Interviewer: The target is a DUF721 domain-containing protein from Bacteroidota, with the sequence: MKRVNYIPVGELMKLFVKEYGLEPGLERTRIFNAWDKIVGQKYALMTTNKFFRDGKLFCSINSSAAKTQLFINREQIRKMINKELGEDLVTEIILK

The starting nanobody, numbered sequentially along its chain, is: QVQLVESGGGLVQAGDSLRVSCAGSGFTFSTYITGWFRQAPGKEREFVASIPDEDFTNYADSVRGRFTISRDNAESMMYLQMNSLKPEDTAVYYCAAQEFQSVFQTDPEDYRYWGQGTQVTVSS

A model of the two together, with the target as the first chain:
Amino acid sequence: MKRVNYIPVGELMKLFVKEYGLEPGLERTRIFNAWDKIVGQKYALMTTNKFFRDGKLFCSINSSAAKTQLFINREQIRKMINKELGEDLVTEIILK
Amino acid sequence: QVQLVESGGGLVQAGDSLRVSCAGSGFTFSTYITGWFRQAPGKEREFVASIPDEDFTNYADSVRGRFTISRDNAESMMYLQMNSLKPEDTAVYYCAAQEFQSVFQTDPEDYRYWGQGTQVTVSS
Repeated sequence: MKRVNYIPVGELMKLFVKEYGLEPGLERTRIFNAWDKIVGQKYALMTTNKFFRDGKLFCSINSSAAKTQLFINREQIRKMINKELGEDLVTEIILK
Repeated sequence: QVQLVESGGGLVQAGDSLRVSCAGSGFTFSTYITGWFRQAPGKEREFVASIPDEDFTNYADSVRGRFTISRDNAESMMYLQMNSLKPEDTAVYYCAAQEFQSVFQTDPEDYRYWGQGTQVTVSS
């Protein structure tokens, strides 16, 4: 009798990510994508660089007006990013 | 289909407070960004405030600190509490709705659905 044990695709992805040490890179990608989604295309295009380390999301903004608007809303944006991620990964947003 | 109806406008004195309301129907309120715009005579419709999520609010600089936007998704109602009103706040106030695209939907062109407007007049 043939018995085949199946691992769901999502579970297999988790095992693969863990085995090859890809978790930090995938986490950063999720965070950067959440930034782009939450702030929208206009502000995403003005974000010239993103960097994440130790709970801090660094975003370089190429417009002073955009930076001011994003700064006023930093805490609200942070909460929305973590809501999108489903976990509290981002503890601070730093605009450059 | 999608309908938005404003109410609560009126004539008030400078320094007074006024609360306008927007009732929505024909859509799931929690999946939409909703907001307030206003249009003074001879001017273009301008952004006042938006509430893309119950945890996110935006305000135009001219009203920040004086106006408060809020939303009741269960009752499909949006509100704008306007404190410390000035004559320059005189306008027709419109509620608007659009499917969520970002937390910074502040241009009138980003919104498909509009109410009929409610007049707010602030005398000096």

The structures and binding effects discussed here are computed, not measured.

Binder F56, in CDR2, rests against target N73, Q76, I77 and M80. Characterise the predicted binding outcome of F56→R.

Designer: Greatly impaired binding, with no reliable bound structure. Arginine puts a flexible, charged chain against a partly hydrophobic helix face, which probably suits a flat ring better.

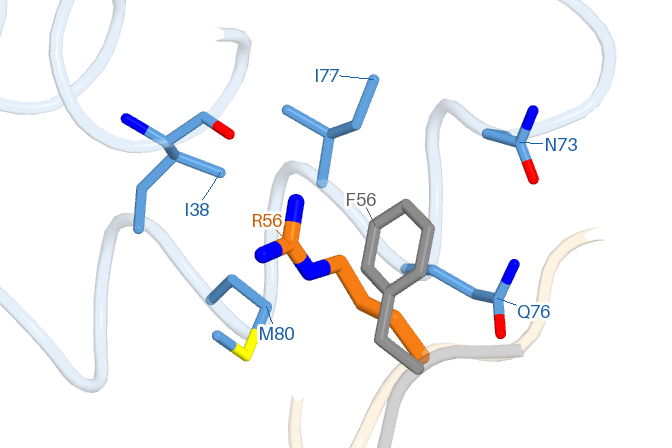
F56→R laid onto the earlier pose, with the old side chain gray, the new one orange, and target I38, N73, Q76, I77 and M80 blue. Throughout, dashed lines are the polar contacts of just the one model drawn; the description keeps to bonds found in a majority of the models.

Interviewer: Binder D53 contacts target M80 and forms a salt bridge with K83. In CDR3, S102 grazes target K37 through G40, while F104 lies against V39, Y43, Q69, L70, N73 and I77. How would D53→L + S102→V + F104→T change the interaction?

Designer: It is predicted to weaken it greatly, leaving the placement uncertain. Losing the charge pair or the large ring could each be costly, but the effects can't be separated.

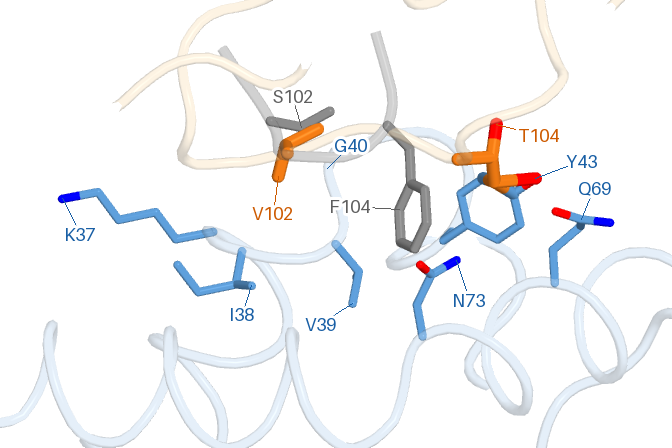
F104→T and S102→V with target K37 through G40, Y43, Q69 and N73.

Interviewer: Binder V103 makes a backbone-to-backbone hydrogen bond with target I38 and nestles against I38 and M80. Does the V103→I variant bind more tightly than the reference, our best design so far?

Designer: No, far less tightly in the prediction, and it has no dependable pose. Even one extra carbon may shift how this loop sits on the target.

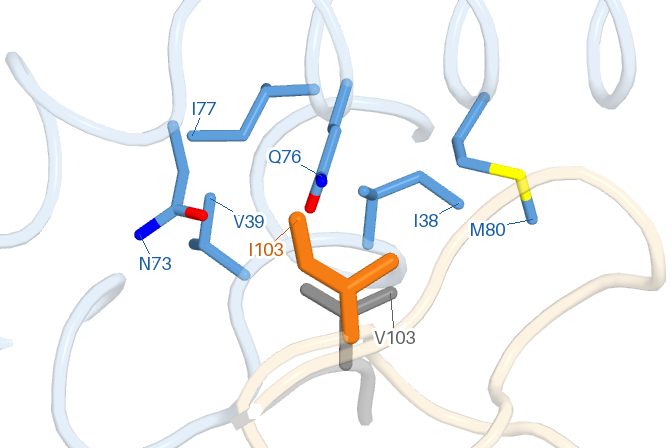
V103→I with target I38, V39, N73, Q76, I77 and M80.

Interviewer: Characterise the outcome of F56→T, replacing the binder ring that covers target N73, Q76, I77 and M80.

Designer: Severely impaired predicted binding, with no trustworthy placement. Threonine is probably too short and polar to cover that surface. Together with arginine, it suggests that the ring itself matters.

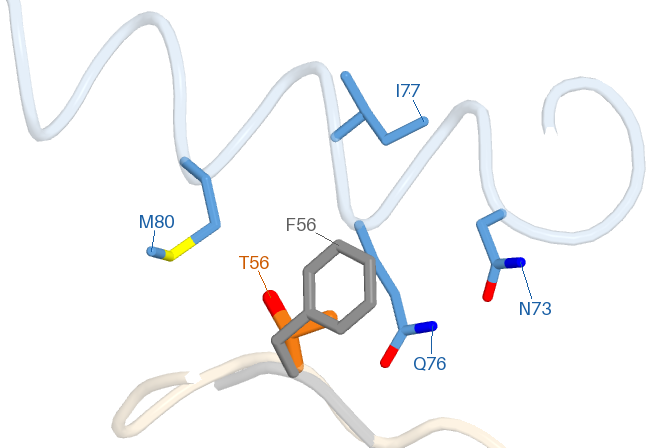
F56→T laid onto the earlier pose, beside target N73, Q76, I77 and M80.

Interviewer: Binder S102 only brushes target K37, I38, V39 and G40. How would S102→G change the interaction?

Designer: It is predicted to strengthen it greatly, and this becomes the reference. Glycine brushes the same residues, but binder F100 now settles against target I38 and M80, while binder F104 leaves target V39. Having no side chain and more backbone freedom, glycine may let CDR3 fit more comfortably.

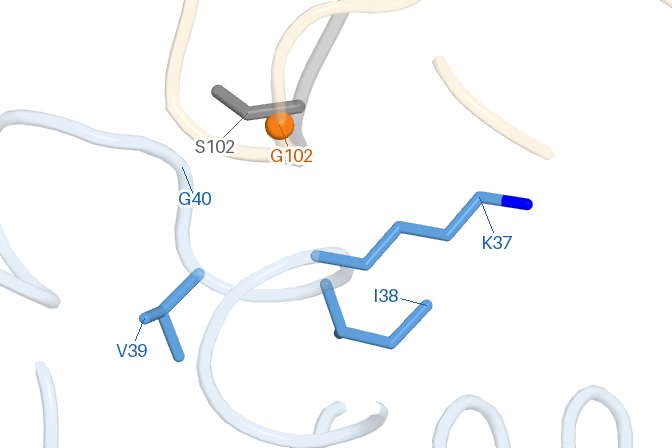
S102→G with target K37, I38, V39 and G40.

Interviewer: Binder F104 now sits against target Y43, Q69, L70, N73 and I77. Does the F104→W variant bind more tightly than the reference?

Designer: No, less tightly, as modelled. Tryptophan reaches target V39, but both it and binder F56 lose contact with target I77. The larger ring may disturb the packing around it.

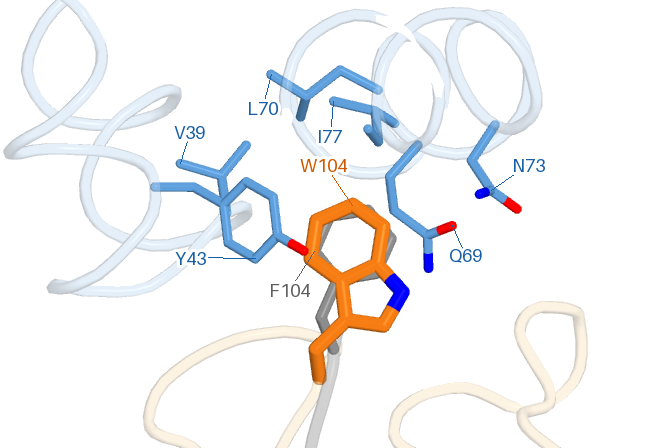
F104→W with target V39, Y43, Q69, L70, N73 and I77.

Interviewer: In the reference, binder D55 skims target Q76, G102 skims K37 through G40, and V103 holds I38 by backbone and side chain. Characterise the outcome of D55→F + G102→S + V103→I.

Designer: Greatly impaired predicted binding, without a settled pose. This undoes the favorable glycine and repeats the unfavorable isoleucine, so it says little about D55→F itself.

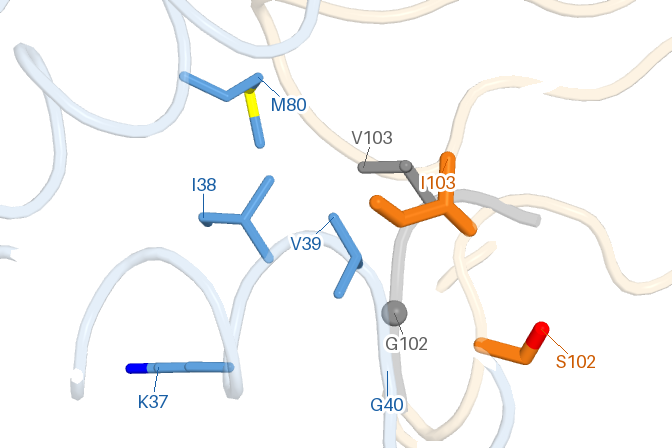
V103→I and G102→S laid onto the earlier pose, with target K37 through G40 and M80.

Interviewer: Binder E54 and T106 have no lasting target contact, and Q101 lightly touches target G40 and Q41. How would E54→D + Q101→R + T106→L change the interaction?

Designer: It likely wouldn't change it, by the prediction, so the reference stays. R101 keeps those light contacts and L106 grazes target Q69. Binder D55 gains a salt bridge with target K83, while binder F100 loses target I38. These peripheral changes may be minor or may cancel.

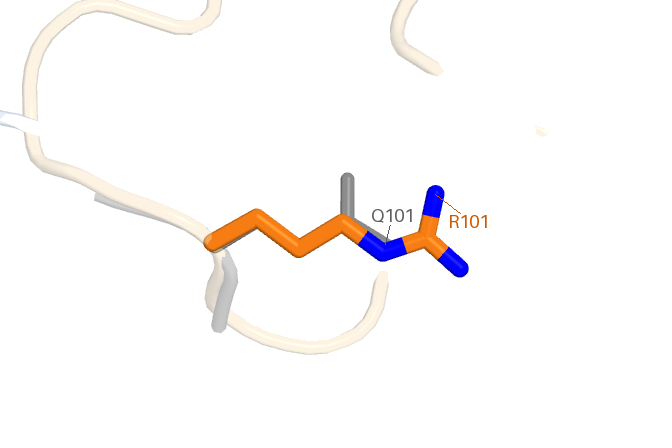
Q101→R, with no target residue close enough to draw.

Interviewer: Binder D53 meets target M80 and K83, F56 covers N73, Q76 and I77, and F104 occupies the patch around Y43 and L70. Does D53→R + F56→Y + F104→L bind more tightly than the reference?

Designer: No, it is expected to bind far less tightly, and no reliable complex emerges. Arginine could repel target K83, but both rings change too, so the cause is unresolved.

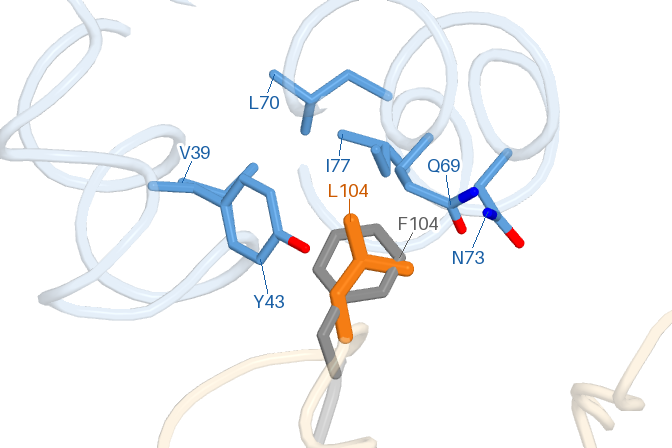
F104→L with target V39, Y43, Q69, L70, N73 and I77.

Interviewer: Characterise the outcome of G102→F, where the binder's glycine just brushes target K37 through G40.

Designer: Greatly impaired binding is predicted. The ring presses against target V39 and G40, and binder F104 regains target V39. More contact need not mean a better fit: a side chain here may strain the loop.

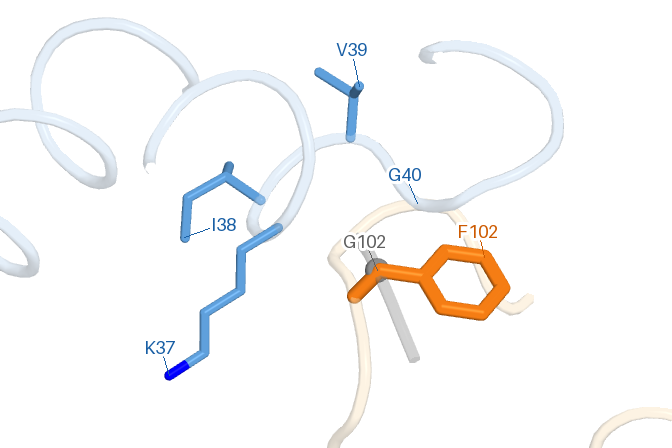
G102→F with target K37, I38, V39 and G40.

Interviewer: How would F56→Q + G102→S + F104→Y change the interaction? These binder positions face the target's N73 to I77 stretch, K37 through G40, and the Y43 patch, respectively.

Designer: The prediction is a large weakening, with the pose in doubt. All three substitutions add polarity, and the glycine is lost. That reversal alone could account for much of the drop, so tyrosine can't be judged separately.

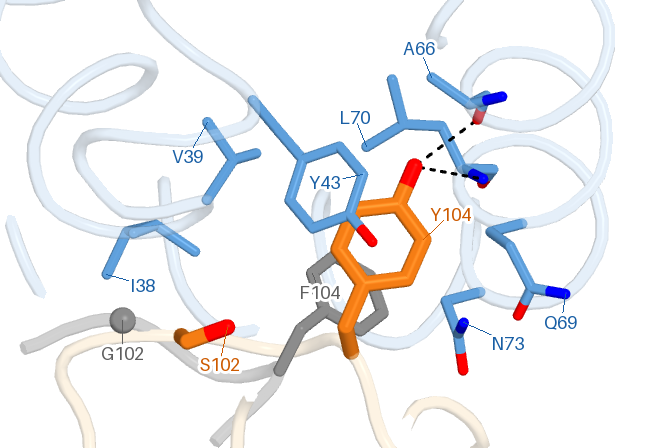
F104→Y and G102→S with target I38, V39, Y43, A66, Q69, L70 and N73.

Interviewer: Does F104→L alone bind more tightly than the reference, where that binder ring contacts target Y43, Q69, L70, N73 and I77?

Designer: No, about as tightly, as computed, and phenylalanine stays. Leucine keeps only target Y43 and N73, and binder F100 loses target M80. Despite the thinner contact, a medium-sized hydrophobic side chain seems sufficient, so an aromatic ring may be optional here.

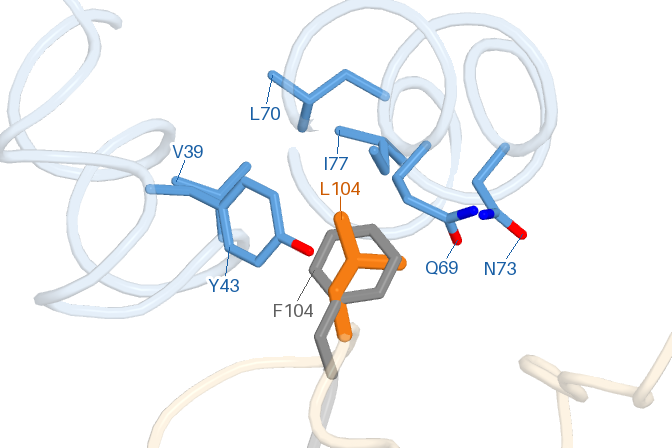
F104→L with target V39, Y43, Q69, L70, N73 and I77.

Interviewer: Characterise the outcome of G102→D, which puts a binder acid where glycine skims target K37 through G40.

Designer: Impaired predicted binding. Aspartate lies against target V39 and G40. Binder E54 and D55 gain salt bridges with target K83, and binder F104 regains target V39, but binder F100 loses target I38 and M80. As with serine and phenylalanine, the side chain probably hinders the loop's preferred fit.

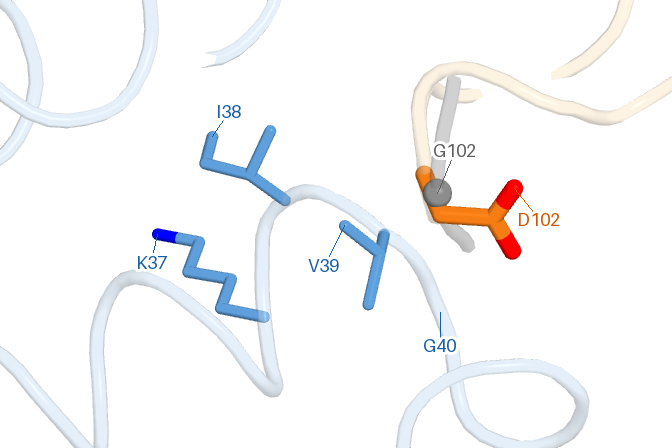
G102→D with target K37, I38, V39 and G40.

Interviewer: Binder F100, in CDR3, leans on target K37, I38 and M80. How would F100→L change the interaction?

Designer: It would weaken it, according to the prediction. Leucine makes no lasting target contact, although binder F104 picks up target V39. This position apparently needs the ring's reach, and hydrophobicity alone isn't enough.

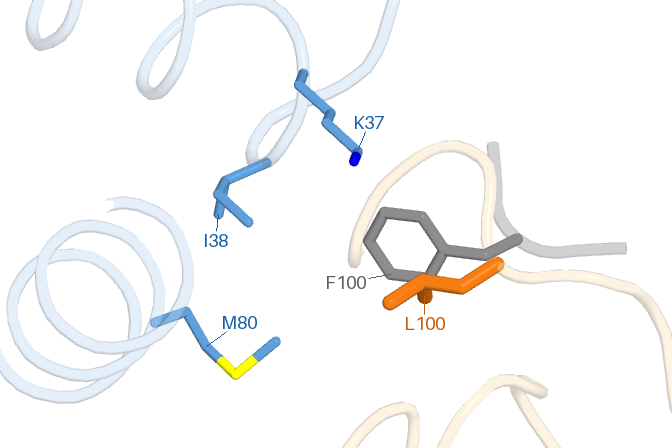
F100→L with target K37, I38 and M80.

Interviewer: Binder F56 covers target N73, Q76 and I77, V103 holds I38, and F104 fills the Y43 patch. Does F56→Y + V103→I + F104→L bind more tightly than the reference?

Designer: No, far less tightly in the model. Y56 retains only target Q76. I103 keeps its hold on I38 and adds Q76, I77 and M80, while L104 meets Y43, L70 and N73. Binder F100 loses target I38 and M80, though binder D55 and D107 form salt bridges with target K83 and K42, respectively. Since F104→L is tolerated alone, suspicion falls on the other substitutions or their combination. Isoleucine may intrude on space the rings otherwise use.

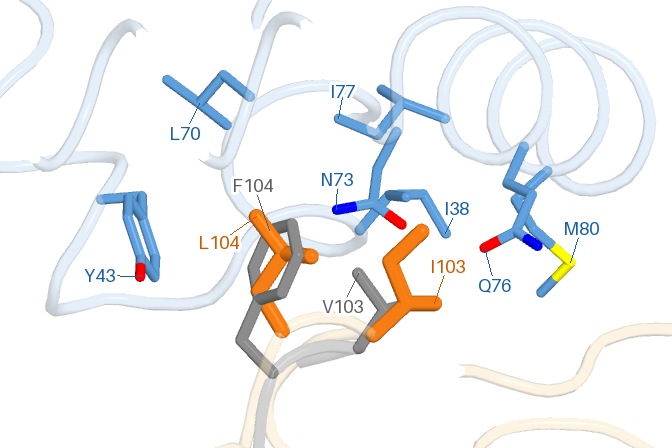
F104→L and V103→I with target I38, Y43, L70, N73, Q76, I77 and M80.

Interviewer: Binder Q101 makes only glancing contact with target G40 and Q41. Characterise the outcome of Q101→F.

Designer: Impaired binding is predicted. The ring grazes the same residues, plus target K37, and the contacts don't explain the decline. An exposed position may simply suit a polar side chain better.

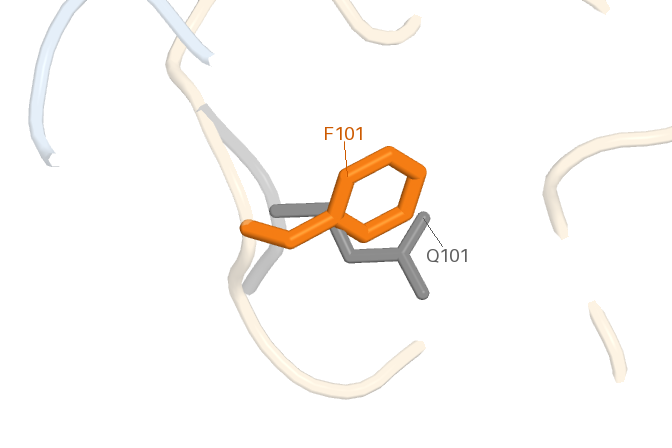
Q101→F, with no target residue near enough to draw.

Interviewer: How would F104→K change the interaction, given that this binder ring sits among target Y43, Q69, L70, N73 and I77?

Designer: It is expected to weaken it greatly, and the binder has no convincing placement. Burying lysine's charge near target L70 and I77 is probably costly, whereas leucine preserves the nonpolar character.

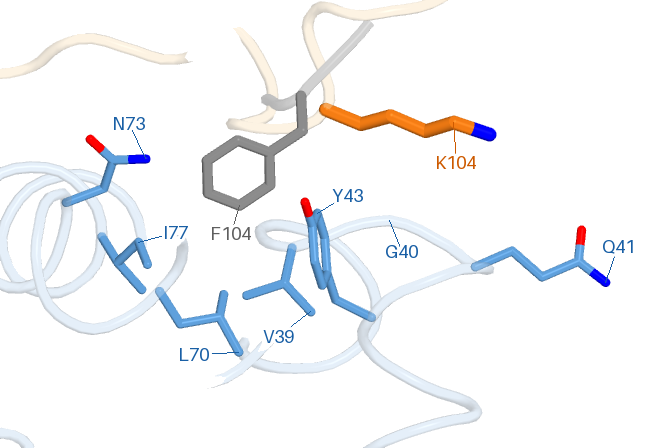
F104→K with target V39, G40, Q41, Y43, L70, N73 and I77.

Interviewer: Binder Q101 skims target G40 and Q41, while Q105 and T106 make no persistent contact. Does Q101→R + Q105→L + T106→L bind more tightly than the reference?

Designer: Yes, more tightly in the prediction, and all three carry forward as the new reference. R101 brushes target K37, G40 and Q41, L106 brushes target Q69, and L105 stays clear. These slight contacts don't explain the gain. The earlier neutral variant shared R101 and L106, which hints at a role for L105, but it also carried E54→D, so no substitution is isolated.

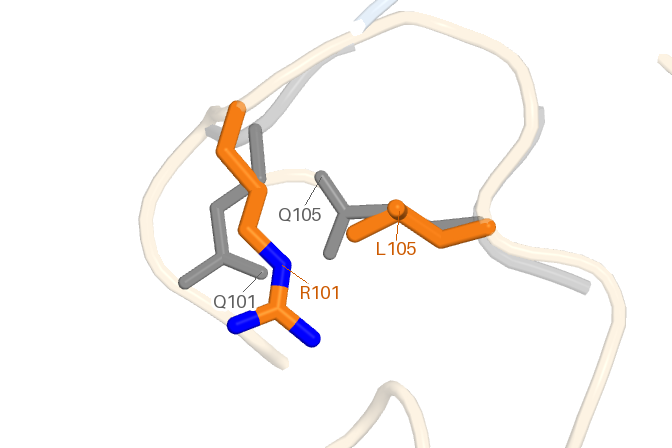
Q101→R and Q105→L, with no target residue close enough to draw.

Interviewer: Binder I33, in CDR1, has no sustained contact with the target. Characterise the outcome of I33→V.

Designer: Improved predicted binding, so it becomes the reference. Valine also stays off the target, and contacts offer no explanation. Its smaller size may help the neighboring binding loops settle.

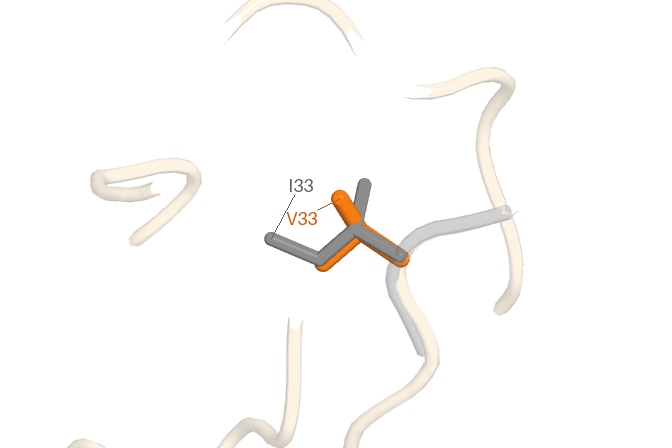
I33→V, with no target residue near enough to draw.

Interviewer: Which design is best overall?

Designer: That one, carrying I33→V + Q101→R + S102→G + Q105→L + T106→L. It is predicted to bind far better than the start, with a confidently modelled interface. Its sequence is: QVQLVESGGGLVQAGDSLRVSCAGSGFTFSTYVTGWFRQAPGKEREFVASIPDEDFTNYADSVRGRFTISRDNAESMMYLQMNSLKPEDTAVYYCAAQEFRGVFLLDPEDYRYWGQGTQVTVSS

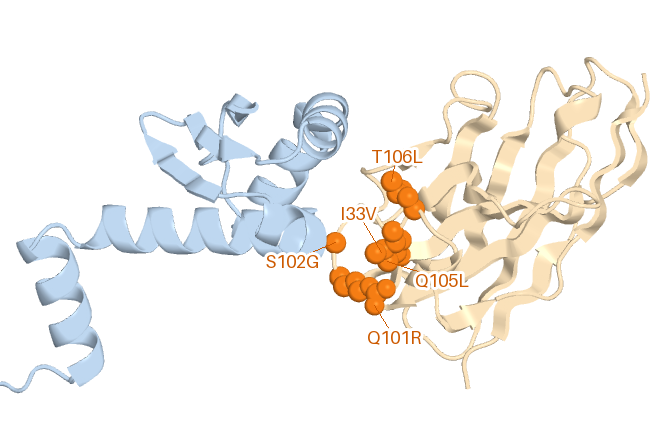
The whole final complex, with the target pale blue, the binder pale orange, and side chains that differ from the start as orange spheres.

Interviewer: What does this target want from a binder?

Designer: The predictions favor hydrophobic coverage of its helices. That means phenylalanine at binder 56, against target N73, Q76, I77 and M80, and at binder 100, against target I38 and M80. Binder 104 suits phenylalanine or leucine near target Y43 and N73. Valine at binder 103 fits against target I38, with a hydrogen bond between their backbones, and glycine at binder 102 gives the largest predicted gain.

Around that core, the final model has binder D53 and E54 forming salt bridges with target K83, and the backbone of binder T57 hydrogen-bonding to target Q76, though none is tested alone. Further predicted gains come from positions with little or no target contact.

The predictions disfavor polar or charged replacements at binder 56, leucine at 100, phenylalanine at 101, a side chain at 102, extra bulk at 103, and lysine or tryptophan at 104. They give little support to adding contacts or salt bridges at the expense of the hydrophobic core.